The target is subunit 5 of the actin-related protein 2/3 complex from Saccharomycetales, part of the machinery that branches actin filaments. The starting binder, a nanobody, sits on a largely helical surface rich in acidic side chains. Binding effects here are predictions from scoring modelled interfaces, with neither structures nor outcomes measured.

Target: MEDWRRIDIDAYDPDRGLTEEDLRPAAAPVTSQEVSTKAQQVRTLSGRGSFGDSLAYALTDPPYGADEGSKALYLSSVLEALQGVKQSEIPEVVKSLDRDQQDALIKVIYRGMETKDGQKQGGLLLSWFDKTIEVTGNGPIVRYMSDKRVL

Starting nanobody: QVQLVESGGGLVQPGGSLRLSCAASGFIIEAYSMGWFRQDPGKEREFVAALNAGSGSTAYADSVKGRFTISRDNAKNTLYLQMNNPKPEDTAVYYCARSNRSRGIYTAEEYNYWGQGTQVTVSS

The two are predicted to dock like this:
């Protein structure tokens, strides 16, 4: 490991007119085909009755850099997986997710509440929200408020 | 019930090849980060290779790069380690492991589930 007491000057830019946006990583570009493939795999795993594993897969590397149509396709596949988990099993599924996946889950829940299809299932989304926060506490919500990546 | 069962270990000649398998049950292997570790008697477990959840991107210890290949067969729910051109220093018990973390994990402390191990002996 390098000597961490050296000053990291990479955060320093004396000559640039860079904006905050330029200094933060942009979401990696994701093609419509890549998102379609991911959404199809989510549905395949859900079709096997492996909804917890389907969610683990879906919430790994969400397609933040995709176009809006592709994000909608992705969101639809995740909402279907959420429907498949029995209410009594939600806490166990959430506990099986890591912090990054739990943060992505919160984004899916909030985004779903904004869409017409998700609003038809408002009770489901609220149940997932309540049980997720019961497991995680407020951390994912706090991180959601400051995270620039959006679904 | 999460279970990992390694197989395929044994005696191999230097310059030969050996394929290790890790049959996974109780979970879908594609959904999780998976790894291979190895351990000599009296030493701590050493990272060998990892395969990330979903994308399947890989990482290798420097000592095995170019010789070993980690892969998975999602239909068989099985992880593999192809060991080409093994050397006597590759002699160890090899362990298959699963992490709950969604990103590549290169230390044993980040893995939650372990197999029983399979012995690989490379004759000198």
């Amino acid at each position: 490991m390098e000597d961490w007491r050296r000053i990291d000057i990479d955060a320093y830019d004396p000559d640039r007119g860079l904006t905050e946006e330029d200094l933060r990583p942009a979401a990696a570009p994701v093609t419509s085909q890549e998102v379609s493939t991911k959404a199809q795999q989510v549905r395949t795993l859900s079709g096997r009755g492996s909804f917890g594993d389907s969610l683990a897969y879906a919430l790994t590397d969400p397609p933040y850099g995709a176009d809006e149509g592709s994000k909608a396709l992705y969101l639809s596949s995740v909402l279907e997986a959420l429907q498949g988990v029995k209410q009594s099993e939600i806490p166990e599924v959430v506990k099986s997710l890591d912090r990054d996946q739990q943060d992505a889950l919160i984004k899916v829940i909030y985004r779903g509440m904004e869409t017409k299809d998700g609003q038809k299932q408002g009770g489901l989304l609220l149940s997932w929200f309540d049980k997720t926060i019961e497991v995680t506490g407020n951390g994912p919500i706090v991180r959601y408020m400051s995270d620039k990546r959006v679904l | 019930q999460v279970q990992l069962v390694e197989s395929g270990g044994g005696l191999v000649q230097p310059g030969g090849s050996l394929r290790l398998s890790c049959a996974a049950s109780g979970f879908i292997i594609e959904a999780y980060s998976m790894g291979w570790f190895r351990q000599d008697p009296g030493k701590e477990r050493e990272f060998v290779a990892a395969l990330n959840a979903g994308s399947g991107s890989t990482a290798y210890a420097d000592s095995v790069k170019g010789r070993f290949t980690i892969s998975r067969d999602n239909a068989k729910n099985t992880l593999y380690l192809q060991m080409n051109n093994p050397k006597p220093e590759d002699t160890a018990v090899y362990y298959c492991a699963r992490s709950n973390r969604s990103r590549g994990i290169y230390t044993a402390e980040e893995y939650n589930y372990w197999g029983q191990g399979t012995q690989v002996t490379v004759s000198s």

Numbering is sequential along each chain, and swaps always name binder residues. Initially, CDR1 lies against target Q41, L45, D53, A56 and Y57, while CDR3 reaches target T60, D98, D100 and Q101. This design is the current lead until a variant outranks it.

A31R/S102N ranks far lower, with no reliable pose. In the lead, A31 of CDR1 rests against target D53 and Y57, and S102 of CDR3 hydrogen-bonds to target D98 beside T60 and Q101. Both replacements are larger, so either could crowd the interface.

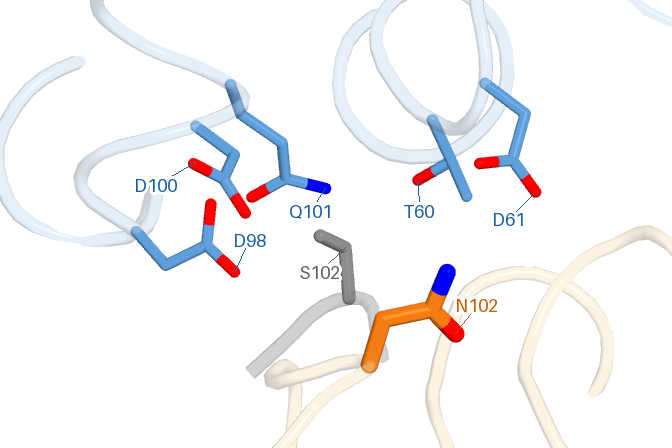
S102N overlaid on the lead's pose near target T60, D98 and Q101, with the old side chain gray, the new orange and target residues blue. The close-ups each come from a single predicted structure, whose polar contacts are dashed; some don't hold up in repeat predictions, and the text doesn't count them.

S57N/R101S ranks about the same, and the lead stays. The pose moves, but position 57 in CDR2 has no steady contact either way, and serine at 101 in CDR3 only grazes target D98, as arginine did.

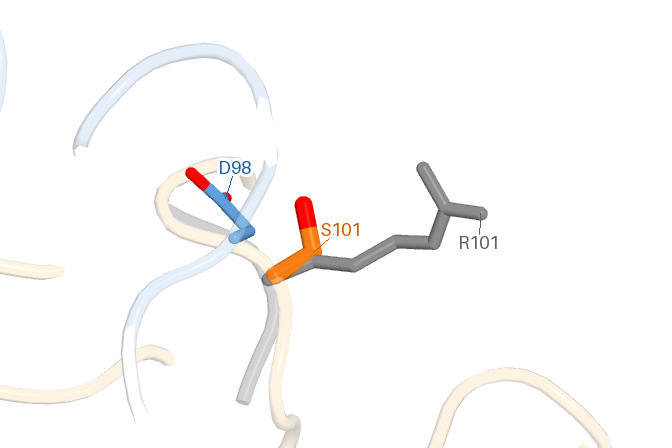
R101S beside target D98.

F27H/A31S is far inferior by the score and cannot be placed confidently. F27 in CDR1 only brushes target D53, so its ring may matter more for loop shape. Serine also adds a hydroxyl where A31 fits against target D53 and Y57.

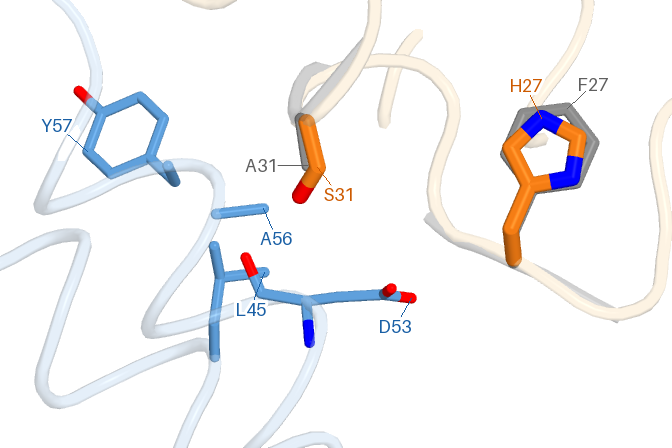
F27H/A31S overlaid on the lead's pose near target D53 and Y57.

I28P/A31S ranks worse, again without a dependable pose. I28 in CDR1 lies against target L45 and D53 and makes a backbone hydrogen bond to D53. Proline lacks the amide hydrogen for such a bond, though A31S could also be responsible.

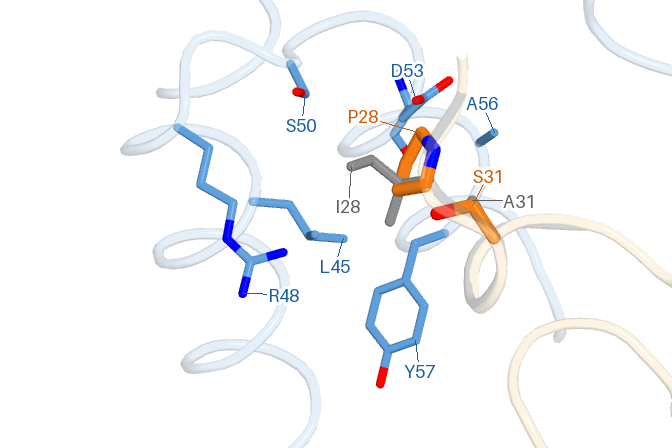
I28P/A31S overlaid on the lead's pose near target L45, D53 and Y57.

With A31T/S102T, the design ranks lower and its placement is uncertain. Threonine keeps a hydroxyl that could bond to target D98, but puts a branched side chain at two positions already touching the target. Space may be limited at either.

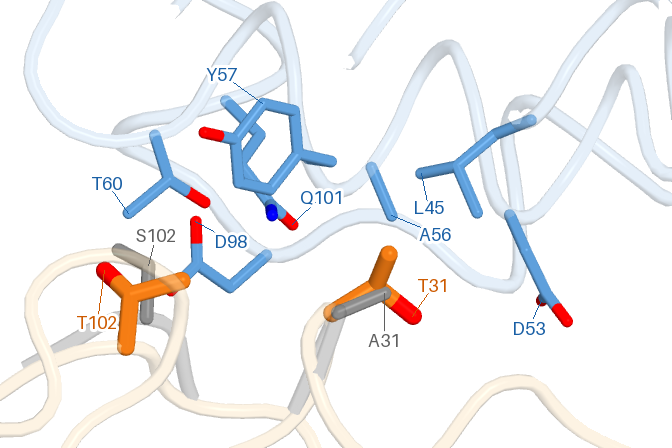
A31T/S102T overlaid on the lead's pose near target D53, Y57 and D98.

F27E/S102P ranks far worse and yields no trustworthy pose. Glutamate replaces an aromatic ring with negative charge near target D53, while proline removes the hydroxyl and backbone amide hydrogen available to target D98. Either change could be costly.

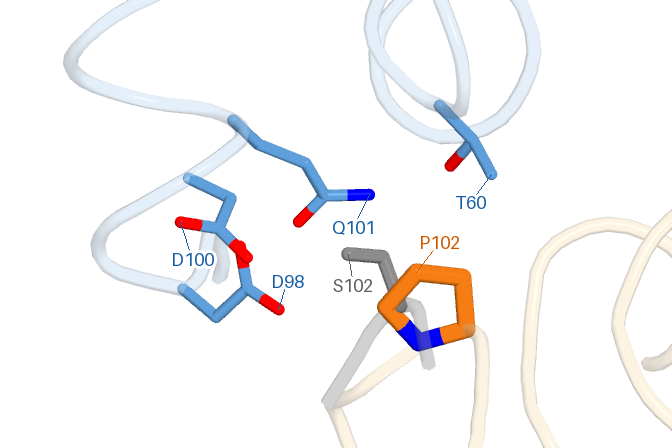
S102P overlaid on the lead's pose near target T60, D98 and Q101.

I28S/G104R ranks higher and becomes the current lead. Serine gives up packing on target L45, but keeps the backbone bond to D53 and adds a side-chain bond to it. The pose shifts, and binder E30 gains a salt bridge to target R48. Position 104 in CDR3 has no steady contact before or after. A smaller residue at 28 may let CDR1 settle differently, although neither swap is tested alone.

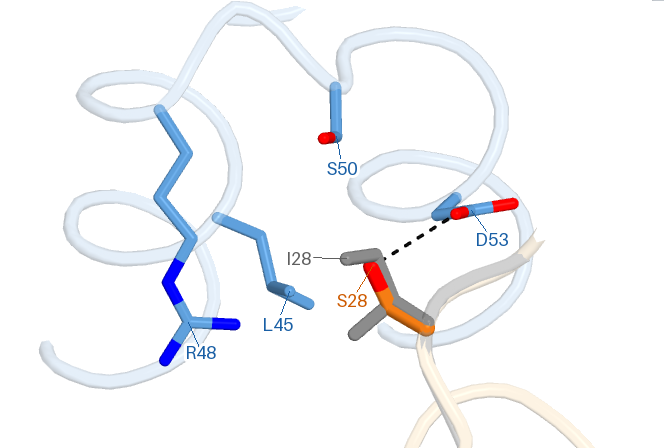
I28S near target L45, R48 and D53, with the old binder overlaid on the new pose.

I29L/I105L is superior by the score, and both swaps carry forward. Neither position 29 in CDR1 nor 105 in CDR3 holds a steady contact with either side chain, so direct contacts do not explain the gain. The binder adopts a different pose, perhaps because leucine reshapes the loops.

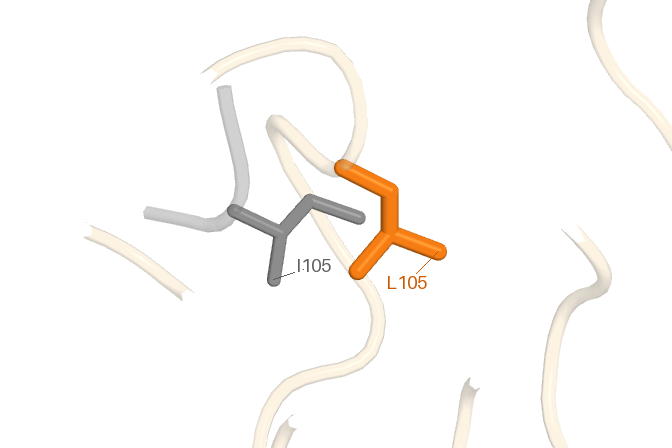
I105L, with no target residue close enough to draw.

S55V/R101S ranks far lower. In the current lead, R101 forms salt bridges with target D98 and D100, which serine loses as the pose shifts. S55 in CDR2 had no steady partner, and valine merely skims target T37. The lost bridges look like the cause, but this pair cannot establish that.

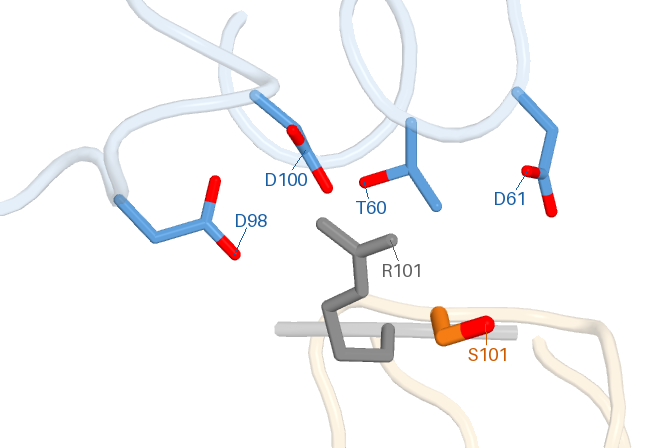
R101S near target D98 and D100.

For R101S/T107R, the ranking is essentially unchanged, so the lead stands. The same salt bridges vanish, leaving S101 just touching target T60 in a shifted pose. Position 107 in CDR3 makes no steady contact as either residue. The bridges thus appear dispensable, casting suspicion on S55V in the previous variant.

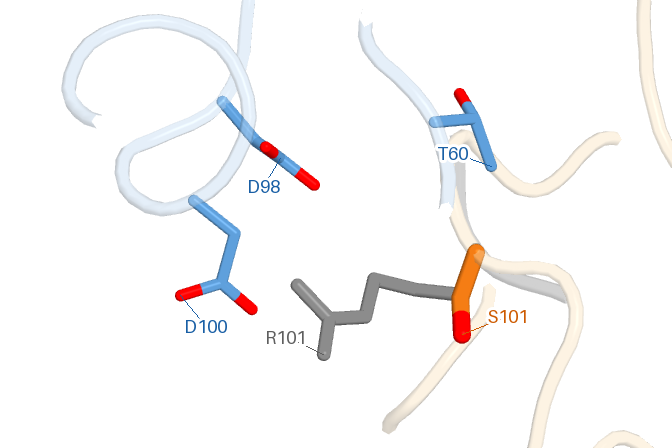
R101S near target T60, D98 and D100.

R101S/A108P is inferior by the score. The pose changes, and S101 trades the salt bridges for glancing contact with target T60 and D61. Position 108 has no steady partner before or after, so proline may act by constraining CDR3.

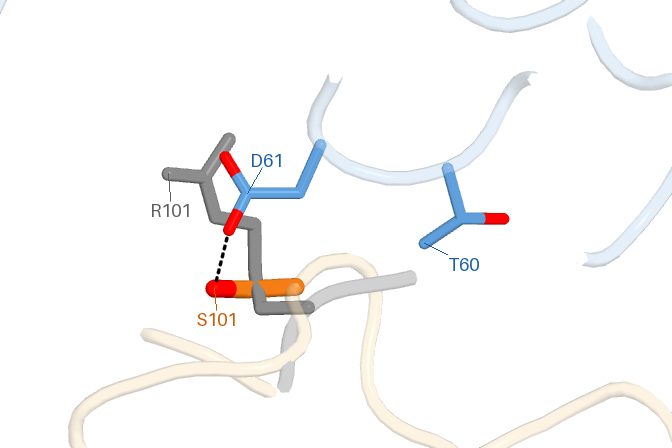
R101S near target T60 and D61, with the old binder overlaid on the new pose.

Y32Q/R101S ranks far worse, with no pose that can be trusted. Y32 in CDR1 hydrogen-bonds to target D53 and packs against D53 and A56. Glutamine can hydrogen-bond but lacks the broad ring. Since R101S is tolerated elsewhere, losing tyrosine is the likelier cause.

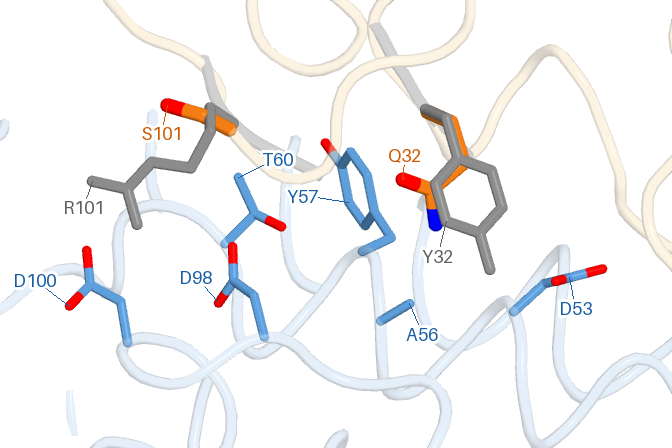
Y32Q/R101S overlaid on the lead's pose near target D53, A56, D98 and D100.

S28A/R101S ranks better and takes over as the current lead. Alanine loses the hydroxyl bonds to target S50 and D53 while retaining the backbone bond and packing at D53. S101 drops the salt bridges and only lightly touches target T60 and D98. These losses do not explain the gain, but suggest that a small residue with a free backbone amide suffices at 28.

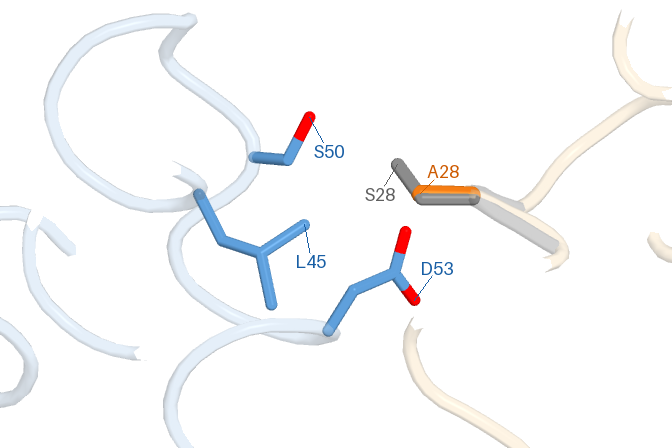
S28A near target L45, S50 and D53, with the old binder overlaid on the new pose.

T58S/R103H is far inferior by the score. R103 in CDR3 packs on target E21 and forms a salt bridge with D61, whereas the shorter, mostly neutral histidine contacts target I7 instead. The pose shifts, bringing binder F47 and Y106 against target W4. Position 58 in CDR2 has no steady contact either way, so the lost charge pair is the more plausible cause.

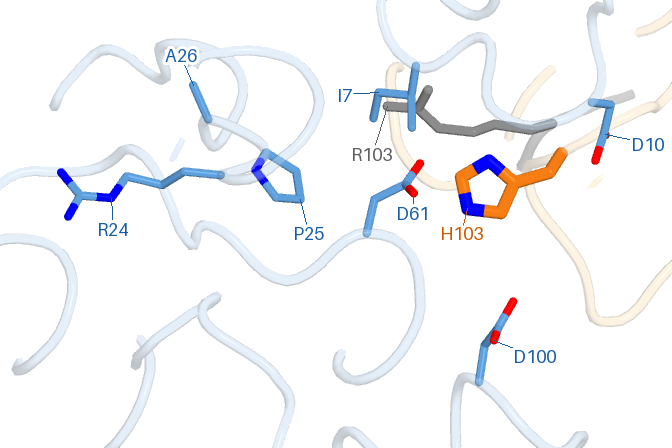
R103H near target I7 and D61.

With S55V/S57N, the design ranks far lower. Both CDR2 serines now hydrogen-bond to target E21, and neither replacement keeps a steady contact. As the pose shifts, binder N100 also loses its backbone bond to target T60 and its packing on Q101. Small hydroxyls seem suited to this carboxylate, though S55V also accompanied a large drop before that contact existed.

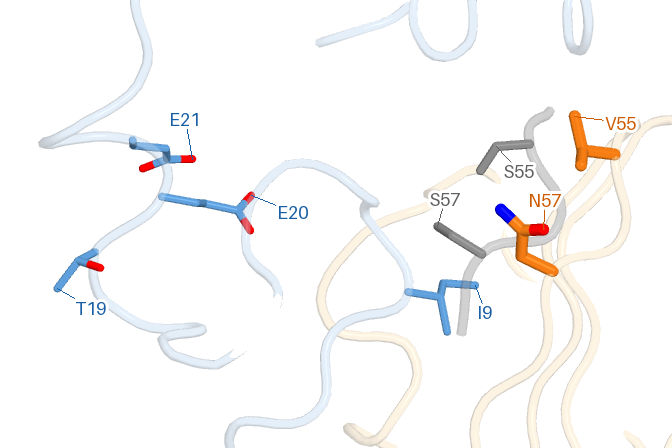
S55V/S57N near target T19, E20 and E21.

F27D/G54W ranks far worse and gives no reliable pose. Aspartate puts negative charge near target D53, and tryptophan adds great bulk where G54 of CDR2 just reaches target Y57. Every variant replacing F27 falls sharply, although always alongside another swap.

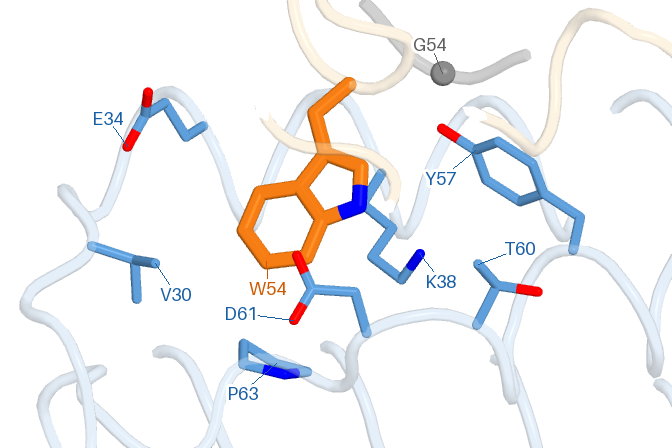
G54W overlaid on the lead's pose near target Y57, T60 and D61.

The best design overall carries I28A/I29L/R101S/G104R/I105L. It ranks far higher than the start, and its predicted interface is confident.

Final nanobody: QVQLVESGGGLVQPGGSLRLSCAASGFALEAYSMGWFRQDPGKEREFVAALNAGSGSTAYADSVKGRFTISRDNAKNTLYLQMNNPKPEDTAVYYCARSNSSRRLYTAEEYNYWGQGTQVTVSS

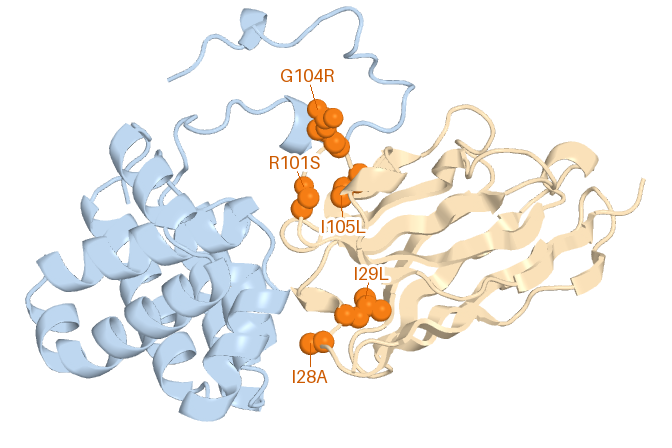
The final complex, with the target pale blue, the binder pale orange and side chains differing from the start as orange spheres.

The predictions favor a binder that surrounds target D53 with a small residue at 28 offering its backbone, alanine at 31 and tyrosine at 32, while binder E30 pairs with target R48 and Q41. They favor small polar groups facing target E21, supplied by binder N52, S55 and S57. In CDR3, S102 and positively charged R103 meet target D61, N100 bonds to target T60, S96 and Q101, and the backbone of R104 bonds to target D22. Binder F47 and Y106 add packing on target G17 and L18. The leucines at 29 and 105 are favored as a pair, while arginine at 101 is unnecessary.

With the caveat that all swaps came in pairs, the predictions disfavor replacing binder F27, Y32 or R103, enlarging A31, G54 or S102, placing valine at 55, and introducing proline at 28, 102 or 108.